# Fitting a minibinder to a DUF3107 protein

The binder covers a helix face, an exposed strand edge and nearby loops of the target, a DUF3107 domain-containing protein from Actinomycetes. All structures and binding effects here come from a computer model, not from measurement.

Target sequence: MDIRIGIFNSPREIGFETSQPAAEVEAAVAAALADPTGYLKLGDDKGRIYVVPTSGLAYVEIGSEESRRVGFVA

Starting binder, 80 residues: GNPPGPEDERKYTREEVERLLRNGEFRPLRRNFRNYLRYRRRGNEELAEAFFKLLRRTFERYRHRFKISFEELVEILARQ

Predicted complex (target, then binder):
Amino acid sequence: MDIRIGIFNSPREIGFETSQPAAEVEAAVAAALADPTGYLKLGDDKGRIYVVPTSGLAYVEIGSEESRRVGFVA
Amino acid sequence: GNPPGPEDERKYTREEVERLLRNGEFRPLRRNFRNYLRYRRRGNEELAEAFFKLLRRTFERYRHRFKISFEELVEILARQ
Repeated sequence: MDIRIGIFNSPREIGFETSQPAAEVEAAVAAALADPTGYLKLGDDKGRIYVVPTSGLAYVEIGSEESRRVGFVA
Repeated sequence: GNPPGPEDERKYTREEVERLLRNGEFRPLRRNFRNYLRYRRRGNEELAEAFFKLLRRTFERYRHRFKISFEELVEILARQ
């Protein structure tokens, strides 16, 4: 499942694939956004951990359509 | 970024915001609203509310650049 995270004042988007179930990702996002002093913590399918303070989150995409297009190589 | 000038100090009007959003500007506002609608349509009210709060927070970070209210922004996004 493809994840995209936008950060305030950063032109760089964090992008990775996760094997976490969609329900777990969605719950983590909801919990992070409910607490202004909290953070979003997600793991990718290679064991990397991403931690983004809620205060810096500009947007989050869960299951982006762009992951479909990564499967088609020209 | 253009150099600062009189037009760069002006806040965007409703019509200007509509044009900028159509041209792909303020992507975080568009993405957060789209996610709000997605989860609302799926019946996930908790996550839909979370994305609506994020949309409001993101707007507040850009508010100094807009002459419109948050309610007007939501109306514009809903008509896209």

Each mutant is built from, and compared with, the parent sequence, meaning the best design so far. Residues are the binder's unless marked as the target's. Initially, binder helix 2 runs along the strand, while helix 3 meets the target's helix and loops.

## Mutant 1

Problem: Does p.Leu47Met/p.Leu54Val/p.Arg57Ala make the binder less sticky?

Solution: Yes, much less, the model predicts. In helix 3, Met47 and Val54 keep their hydrophobic partners, but Ala57 no longer reaches target Thr54. Thr58 also loses its hydrogen bond to the backbone of target Ala58. Shortening two side chains may loosen the fit.

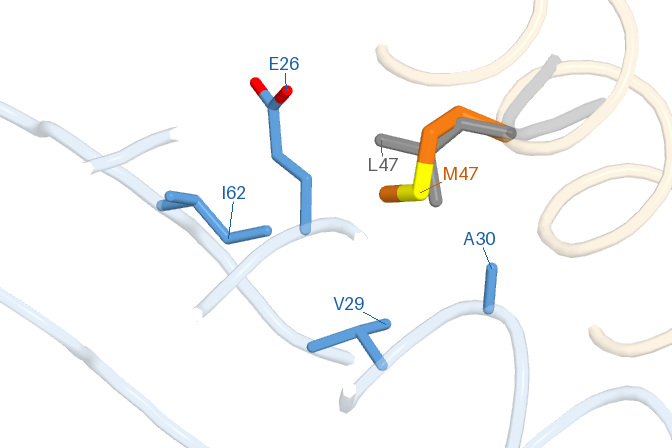
Edit p.Leu47Met near target Glu26, Val29 and Ala30, with old side chains gray, new ones orange and target residues blue. Throughout, dashed lines are the polar contacts of just the one model drawn; the text follows the consensus of the predictions, so the two can differ.

## Mutant 2

Problem: Any binding benefit from p.Arg38Glu/p.Leu54Ile/p.Arg61Leu?

Solution: None; it is a predicted liability. Ile54 still meets target Leu33, and Leu61 target Phe8, but leucine cannot make arginine's hydrogen bond to the target Ser55 backbone. Thr58's bond disappears, as does position 38's faint contact.

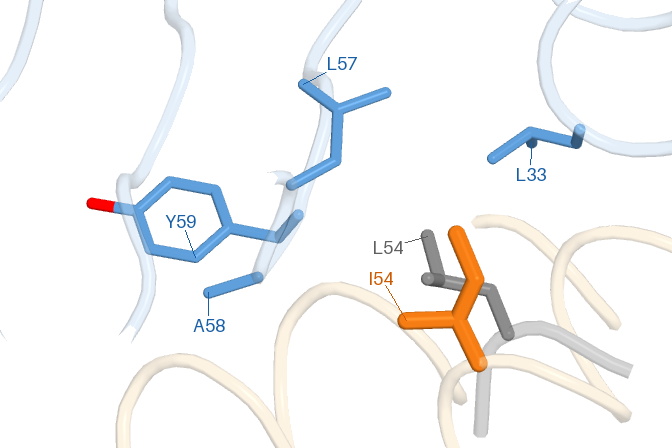
Edit p.Leu54Ile near target Leu33, Leu57 and Tyr59.

## Mutant 3

Problem: Is p.Glu46Tyr/p.Leu47Glu/p.Arg57Asn a help, a hindrance or neither?

Solution: Neither, really, in the prediction. Tyr46 still rests on target Ala30, Glu47 gives up target Val29 and Ala30, and Asn57 leaves target Thr54. New packing by Ala50, Lys53 and Leu54 may compensate.

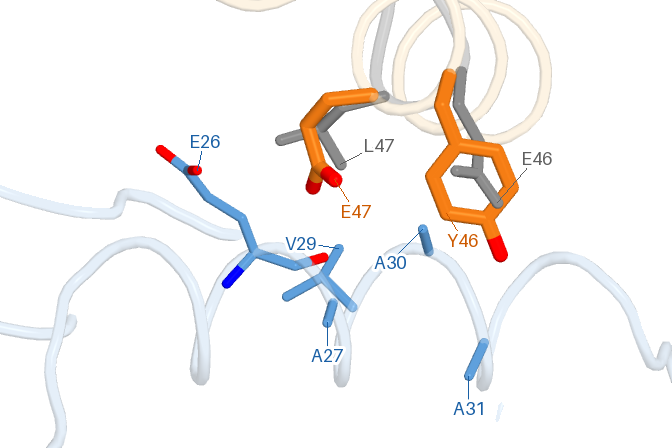
Edits p.Glu46Tyr/p.Leu47Glu near target Glu26, Val29 and Ala30.

## Mutant 4

Problem: Does stickiness fall with p.Arg38Met/p.Leu47Glu/p.Arg57Leu?

Solution: Yes, predicted stickiness falls sharply. Glu47 lies close to the like charge of target Glu26, Met38 makes no lasting contact, and Leu57 leaves target Thr54. Repulsion may contribute, but mutant 3 tolerates Glu47, so that edit alone is an incomplete explanation.

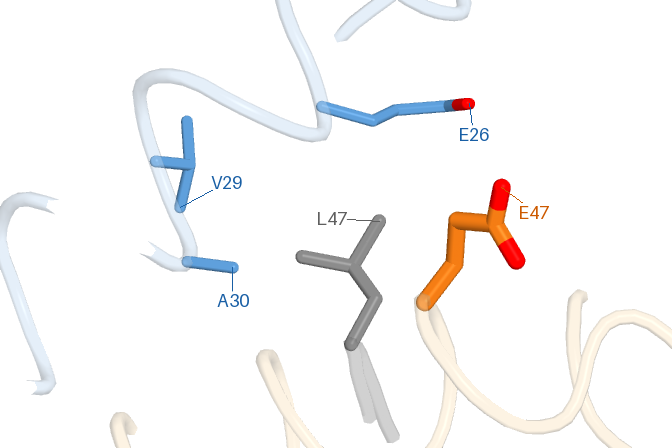
Edit p.Leu47Glu near target Glu26, Val29 and Ala30.

## Mutant 5

Problem: Does binding benefit from p.Pro28Ala/p.Thr58Ile?

Solution: Yes, a predicted benefit, and this becomes the parent sequence. Ala28, in helix 2, keeps target Ala58 but releases Tyr59. Ile58 trades threonine's hydrogen bond for packing against target Ala58, retaining target Phe8, and Tyr62 gains a bond to target Asn9. Isoleucine plausibly suits this nonpolar patch, though neither edit is tested alone.

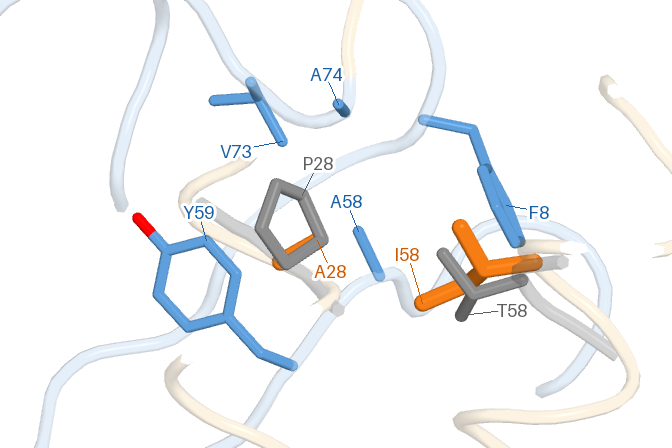
Edits p.Pro28Ala/p.Thr58Ile near target Phe8, Ala58 and Tyr59.

## Mutant 6

Problem: What is the verdict on p.Phe26Gly/p.Phe51Tyr?

Solution: Predicted binding is about unchanged. Loop position 26 stays clear of the target. Where Phe51 only grazes the surface, Tyr51 hydrogen-bonds to the target Val60 backbone. Asn35 loses its bond to that residue, so the exchange may cancel out.

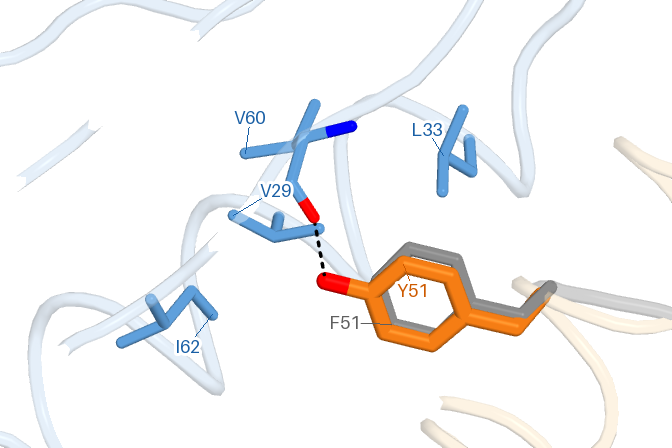
Edit p.Phe51Tyr near target Val29, Leu33 and Val60.

## Mutant 7

Problem: Is the binder less sticky with p.Phe51Gln/p.Ile58Glu?

Solution: Yes, far less in the model. Gln51 bonds to the target Val60 backbone, but Glu58 abandons isoleucine's packing on target Phe8 and Ala58, and Tyr39 lets go of target Glu26. New polar contacts elsewhere apparently cannot replace the lost packing.

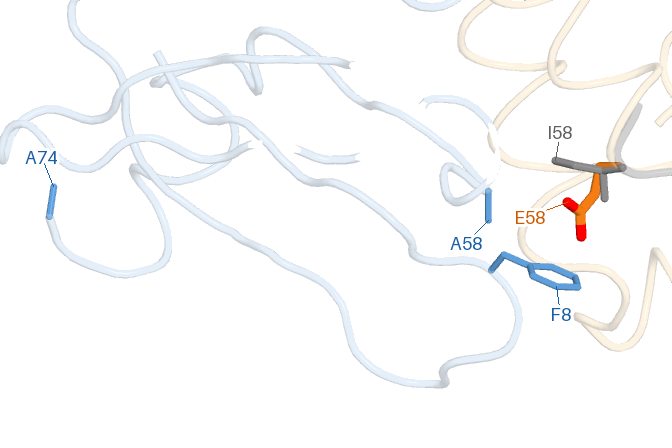
Edit p.Ile58Glu near target Phe8 and Ala58.

## Mutant 8

Problem: Any gain from p.Ala28Leu/p.Phe51Lys?

Solution: None; the predicted loss is large. Leu28 reaches beyond target Ala58 to Phe8 and Tyr59, and Lys51 bonds to the target Val60 backbone. However, the binder shifts, breaking hydrogen bonds from Asn35 and Tyr39. Bulk at 28 or charge beside hydrophobic residues at 51 could be responsible.

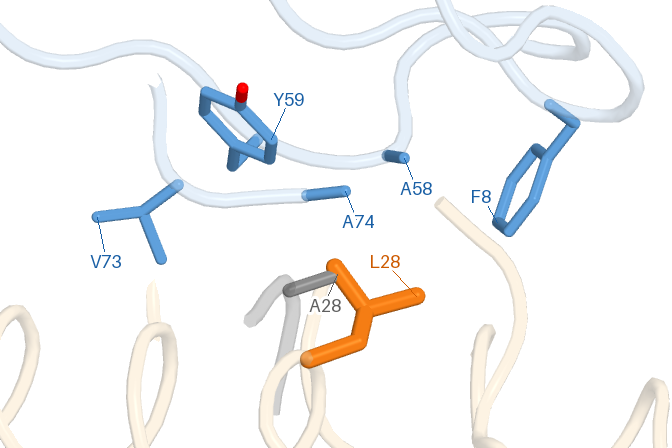
Edit p.Ala28Leu near target Phe8, Ala58 and Tyr59.

## Mutant 9

Problem: Does p.Ala28Gly/p.Arg31Phe help, hinder or do neither?

Solution: A major hindrance is predicted. Gly28 swaps packing on target Ala58 for a backbone hydrogen bond with target Val73. Phe31 still lies against target Tyr59 and Glu61, but forfeits arginine's salt bridge to target Glu13 and hydrogen bond to Tyr59. These acidic surroundings probably prefer a positive charge.

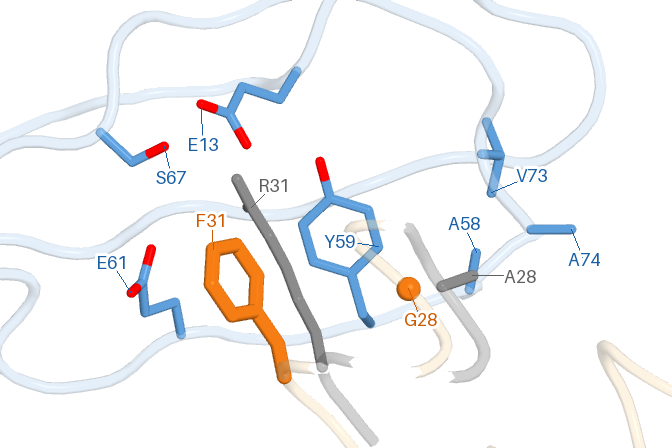
Edits p.Ala28Gly/p.Arg31Phe near target Glu13, Ala58, Tyr59 and Val73.

## Mutant 10

Problem: Does p.Gly1Asn/p.Arg31Leu/p.Asn32Lys reduce stickiness?

Solution: Yes, drastically in the prediction, which finds no reliable binding arrangement. Gly1 has no stable contact to lose. Removing Arg31's salt bridge and Asn32's bond to the target Ala58 backbone is the likelier cause, although the new contacts cannot be read.

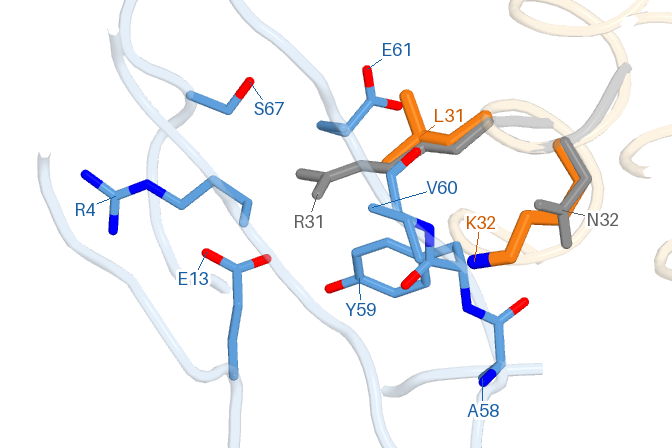
Edits p.Arg31Leu/p.Asn32Lys, laid onto the parent sequence's pose, near target Glu13, Ala58 and Tyr59.

## Mutant 11

Problem: Is there a benefit in p.Arg27Tyr/p.Asn32Gly/p.Leu47Arg?

Solution: No, it is a severe predicted liability. The binder docks differently, with Tyr27 along target Ser10 to Glu13, whereas Arg27 holds target Tyr59. Gly32 and Arg47 lose their contacts, suggesting that both helices have lost their footing.

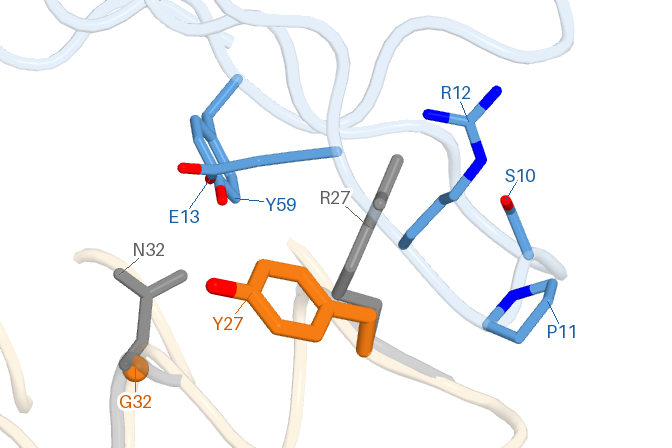
Edits p.Arg27Tyr/p.Asn32Gly near target Ser10 to Glu13 and Tyr59, with the old binder laid onto the new pose.

## Mutant 12

Problem: Help, hindrance or neither: p.Pro6Ala/p.Ala50Leu/p.Phe51Tyr?

Solution: A predicted help, giving a new parent sequence. Ala50 touches only target Leu33, whereas Leu50 spans Ala30, Leu33 and Ala34 on the target's helix. Tyr51 again takes over Asn35's bond to target Val60, and loop position 6 makes no contact. Since mutant 6 gains nothing with Tyr51, leucine's wider hydrophobic coverage is the likeliest reason, though it is not isolated.

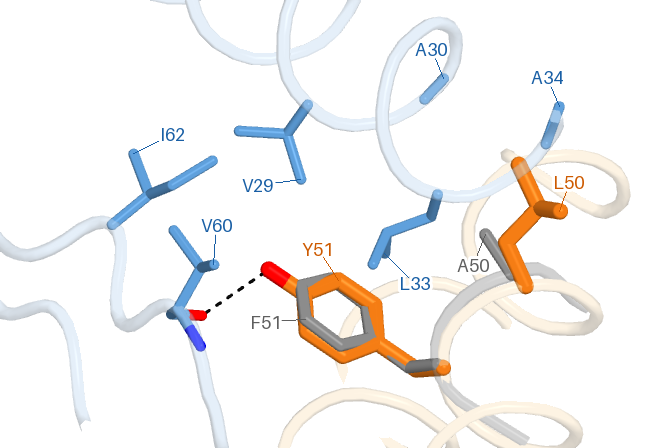
Edits p.Ala50Leu/p.Phe51Tyr near target Ala30, Leu33, Ala34 and Val60.

## Mutant 13

Problem: Does the binder lose stickiness with p.Tyr51Ser/p.Ile58Tyr/p.Arg61Lys?

Solution: Yes, a great deal, as modelled. Ser51 falls short of target Val60, Tyr58 leans on target Phe8 instead of Ala58, and Lys61 drops the bond to the target Ser55 backbone. Arg38 and Tyr39 lose hydrogen bonds too. Keeping the charge at 61 does not preserve arginine's bonding.

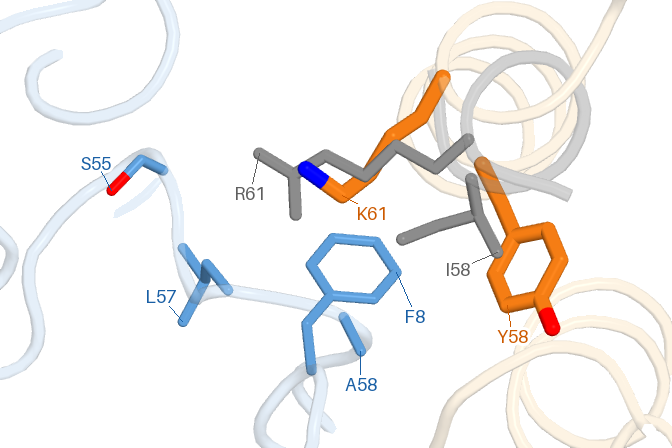
Edits p.Ile58Tyr/p.Arg61Lys near target Phe8, Ser55 and Ala58.

## Mutant 14

Problem: Any advantage to p.Asn44Asp/p.Tyr51Phe/p.Tyr62Glu?

Solution: No benefit and no harm are predicted. Phe51 packs against target Val29 and Leu33 while Asn35 reclaims the bond to target Val60, suggesting that either ring serves. Glu62 loses the bond to target Asn9, and loop residue Asp44 drifts from target Glu26, with no evident net cost.

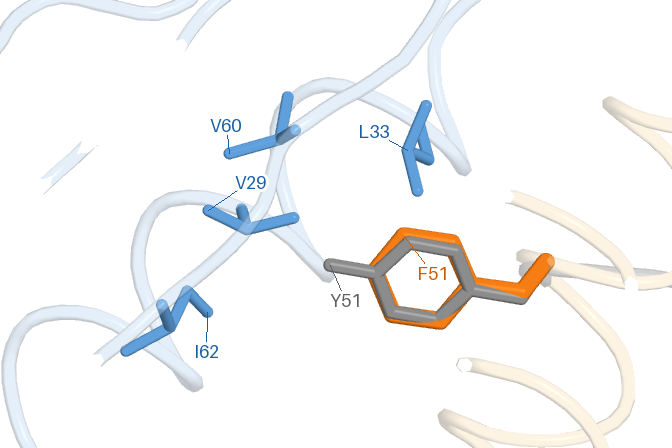
Edit p.Tyr51Phe near target Val29, Leu33 and Val60.

## Mutant 15

Problem: What is your verdict on p.Tyr39Arg/p.Leu47Gln/p.Leu54Phe?

Solution: A strong hindrance, by prediction. Arg39 leaves target Glu26 for the Ile62 backbone, and Gln47 bonds to target Glu26 but loses Ala30. Phe54 presses on the target's helix and strand, which leucine only brushes. The binder shifts and Ala28 loses target Ala58, so the ring may act as a wedge.

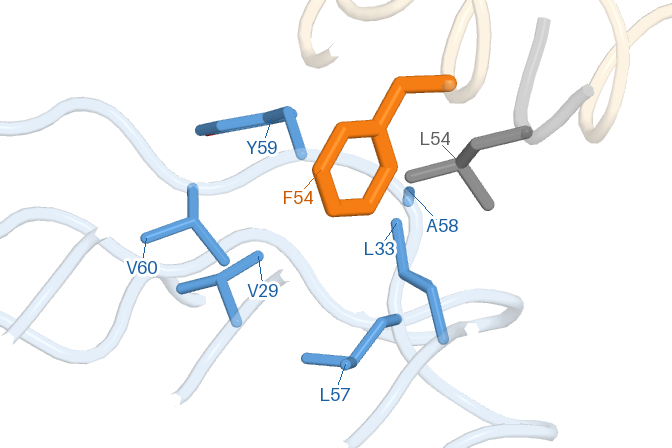
Edit p.Leu54Phe near target Val29, Leu33, Tyr59 and Val60.

## Mutant 16

Problem: Does p.Arg31Phe/p.Asn32Val/p.Leu50Val leave the binder less sticky?

Solution: Yes, much less by prediction, and the model cannot place it with confidence. Phe31 and Val32 lack the polar groups that engage target Glu13 and the Ala58 backbone, while Val50 is shorter than leucine. As in mutant 10, replacing 31 and 32 together may unmoor helix 2.

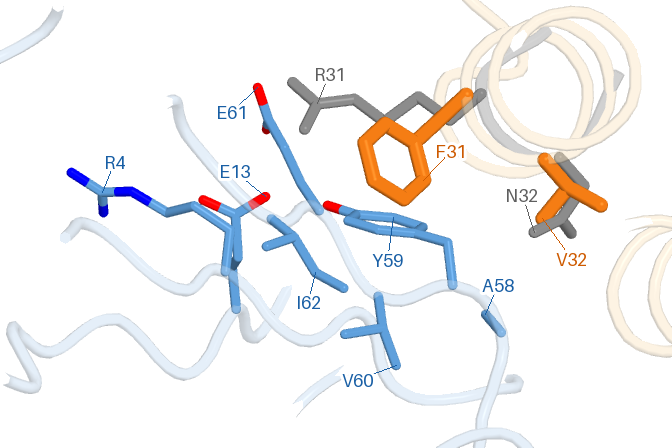
Edits p.Arg31Phe/p.Asn32Val near target Glu13, Ala58 and Tyr59.

## Mutant 17

Problem: Does binding gain from p.Ala28Ile/p.Arg38Ile/p.Arg57Lys?

Solution: No, it is a predicted liability. Ile28 adds packing on target Tyr59, but Ile38 and Lys57 lose the arginines' bonds to the backbones of target Ile62 and Thr54. Arg61's bond to target Ser55 also goes. These losses seem to outweigh Arg31's new salt bridge with target Glu61.

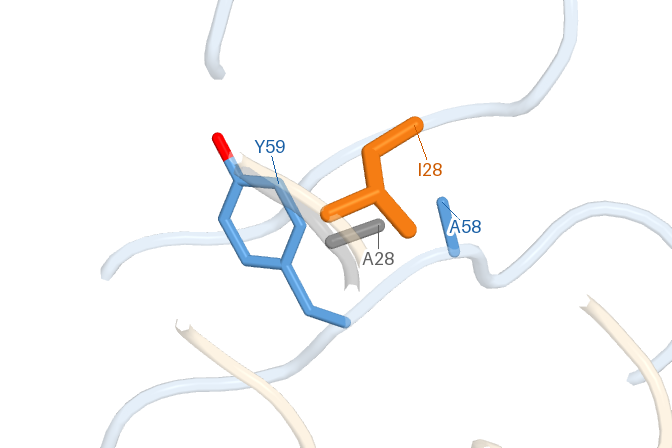
Edit p.Ala28Ile near target Ala58 and Tyr59.

## What this target wants

The best design is mutant 12, carrying p.Pro6Ala/p.Pro28Ala/p.Ala50Leu/p.Phe51Tyr/p.Thr58Ile. Its predicted binding is far better than the starting binder's, and its interface is confidently modelled.

Final sequence: GNPPGAEDERKYTREEVERLLRNGEFRALRRNFRNYLRYRRRGNEELAELYFKLLRRIFERYRHRFKISFEELVEILARQ

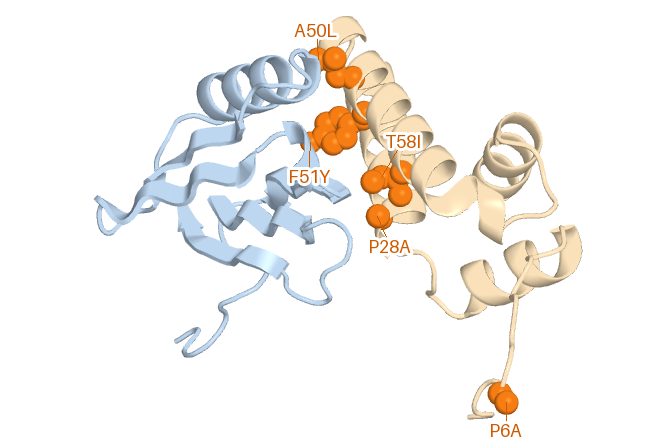
The final complex, with the target pale blue, the binder pale orange and side chains that differ from the start as orange spheres.

Because edits come in groups, preferences at single positions are inferences. On helix 2, the predictions favor a small Ala28 against target Ala58, and polar side chains along the strand: Arg27 for target Tyr59, Arg31 for Glu13, Asn32 for the Ala58 backbone and Arg38 for the Ile62 backbone. Tyr39 holds target Glu26.

On helix 3, they favor leucines at 47 and 50 over the target's helix, leucine at 54, phenylalanine or tyrosine at 51, and Ile58 against target Ala58. Arg57 and Arg61 bond to the backbones of target Thr54 and Ser55, with Arg61 also covering Phe8.

The predictions argue against hydrophobic replacements at 31, losing Asn32, bulk at 28 or 54, nonaromatic residues at 51, and charge or a large ring at 58. Added contacts bring no predicted gain here when they come with a shift of the binder.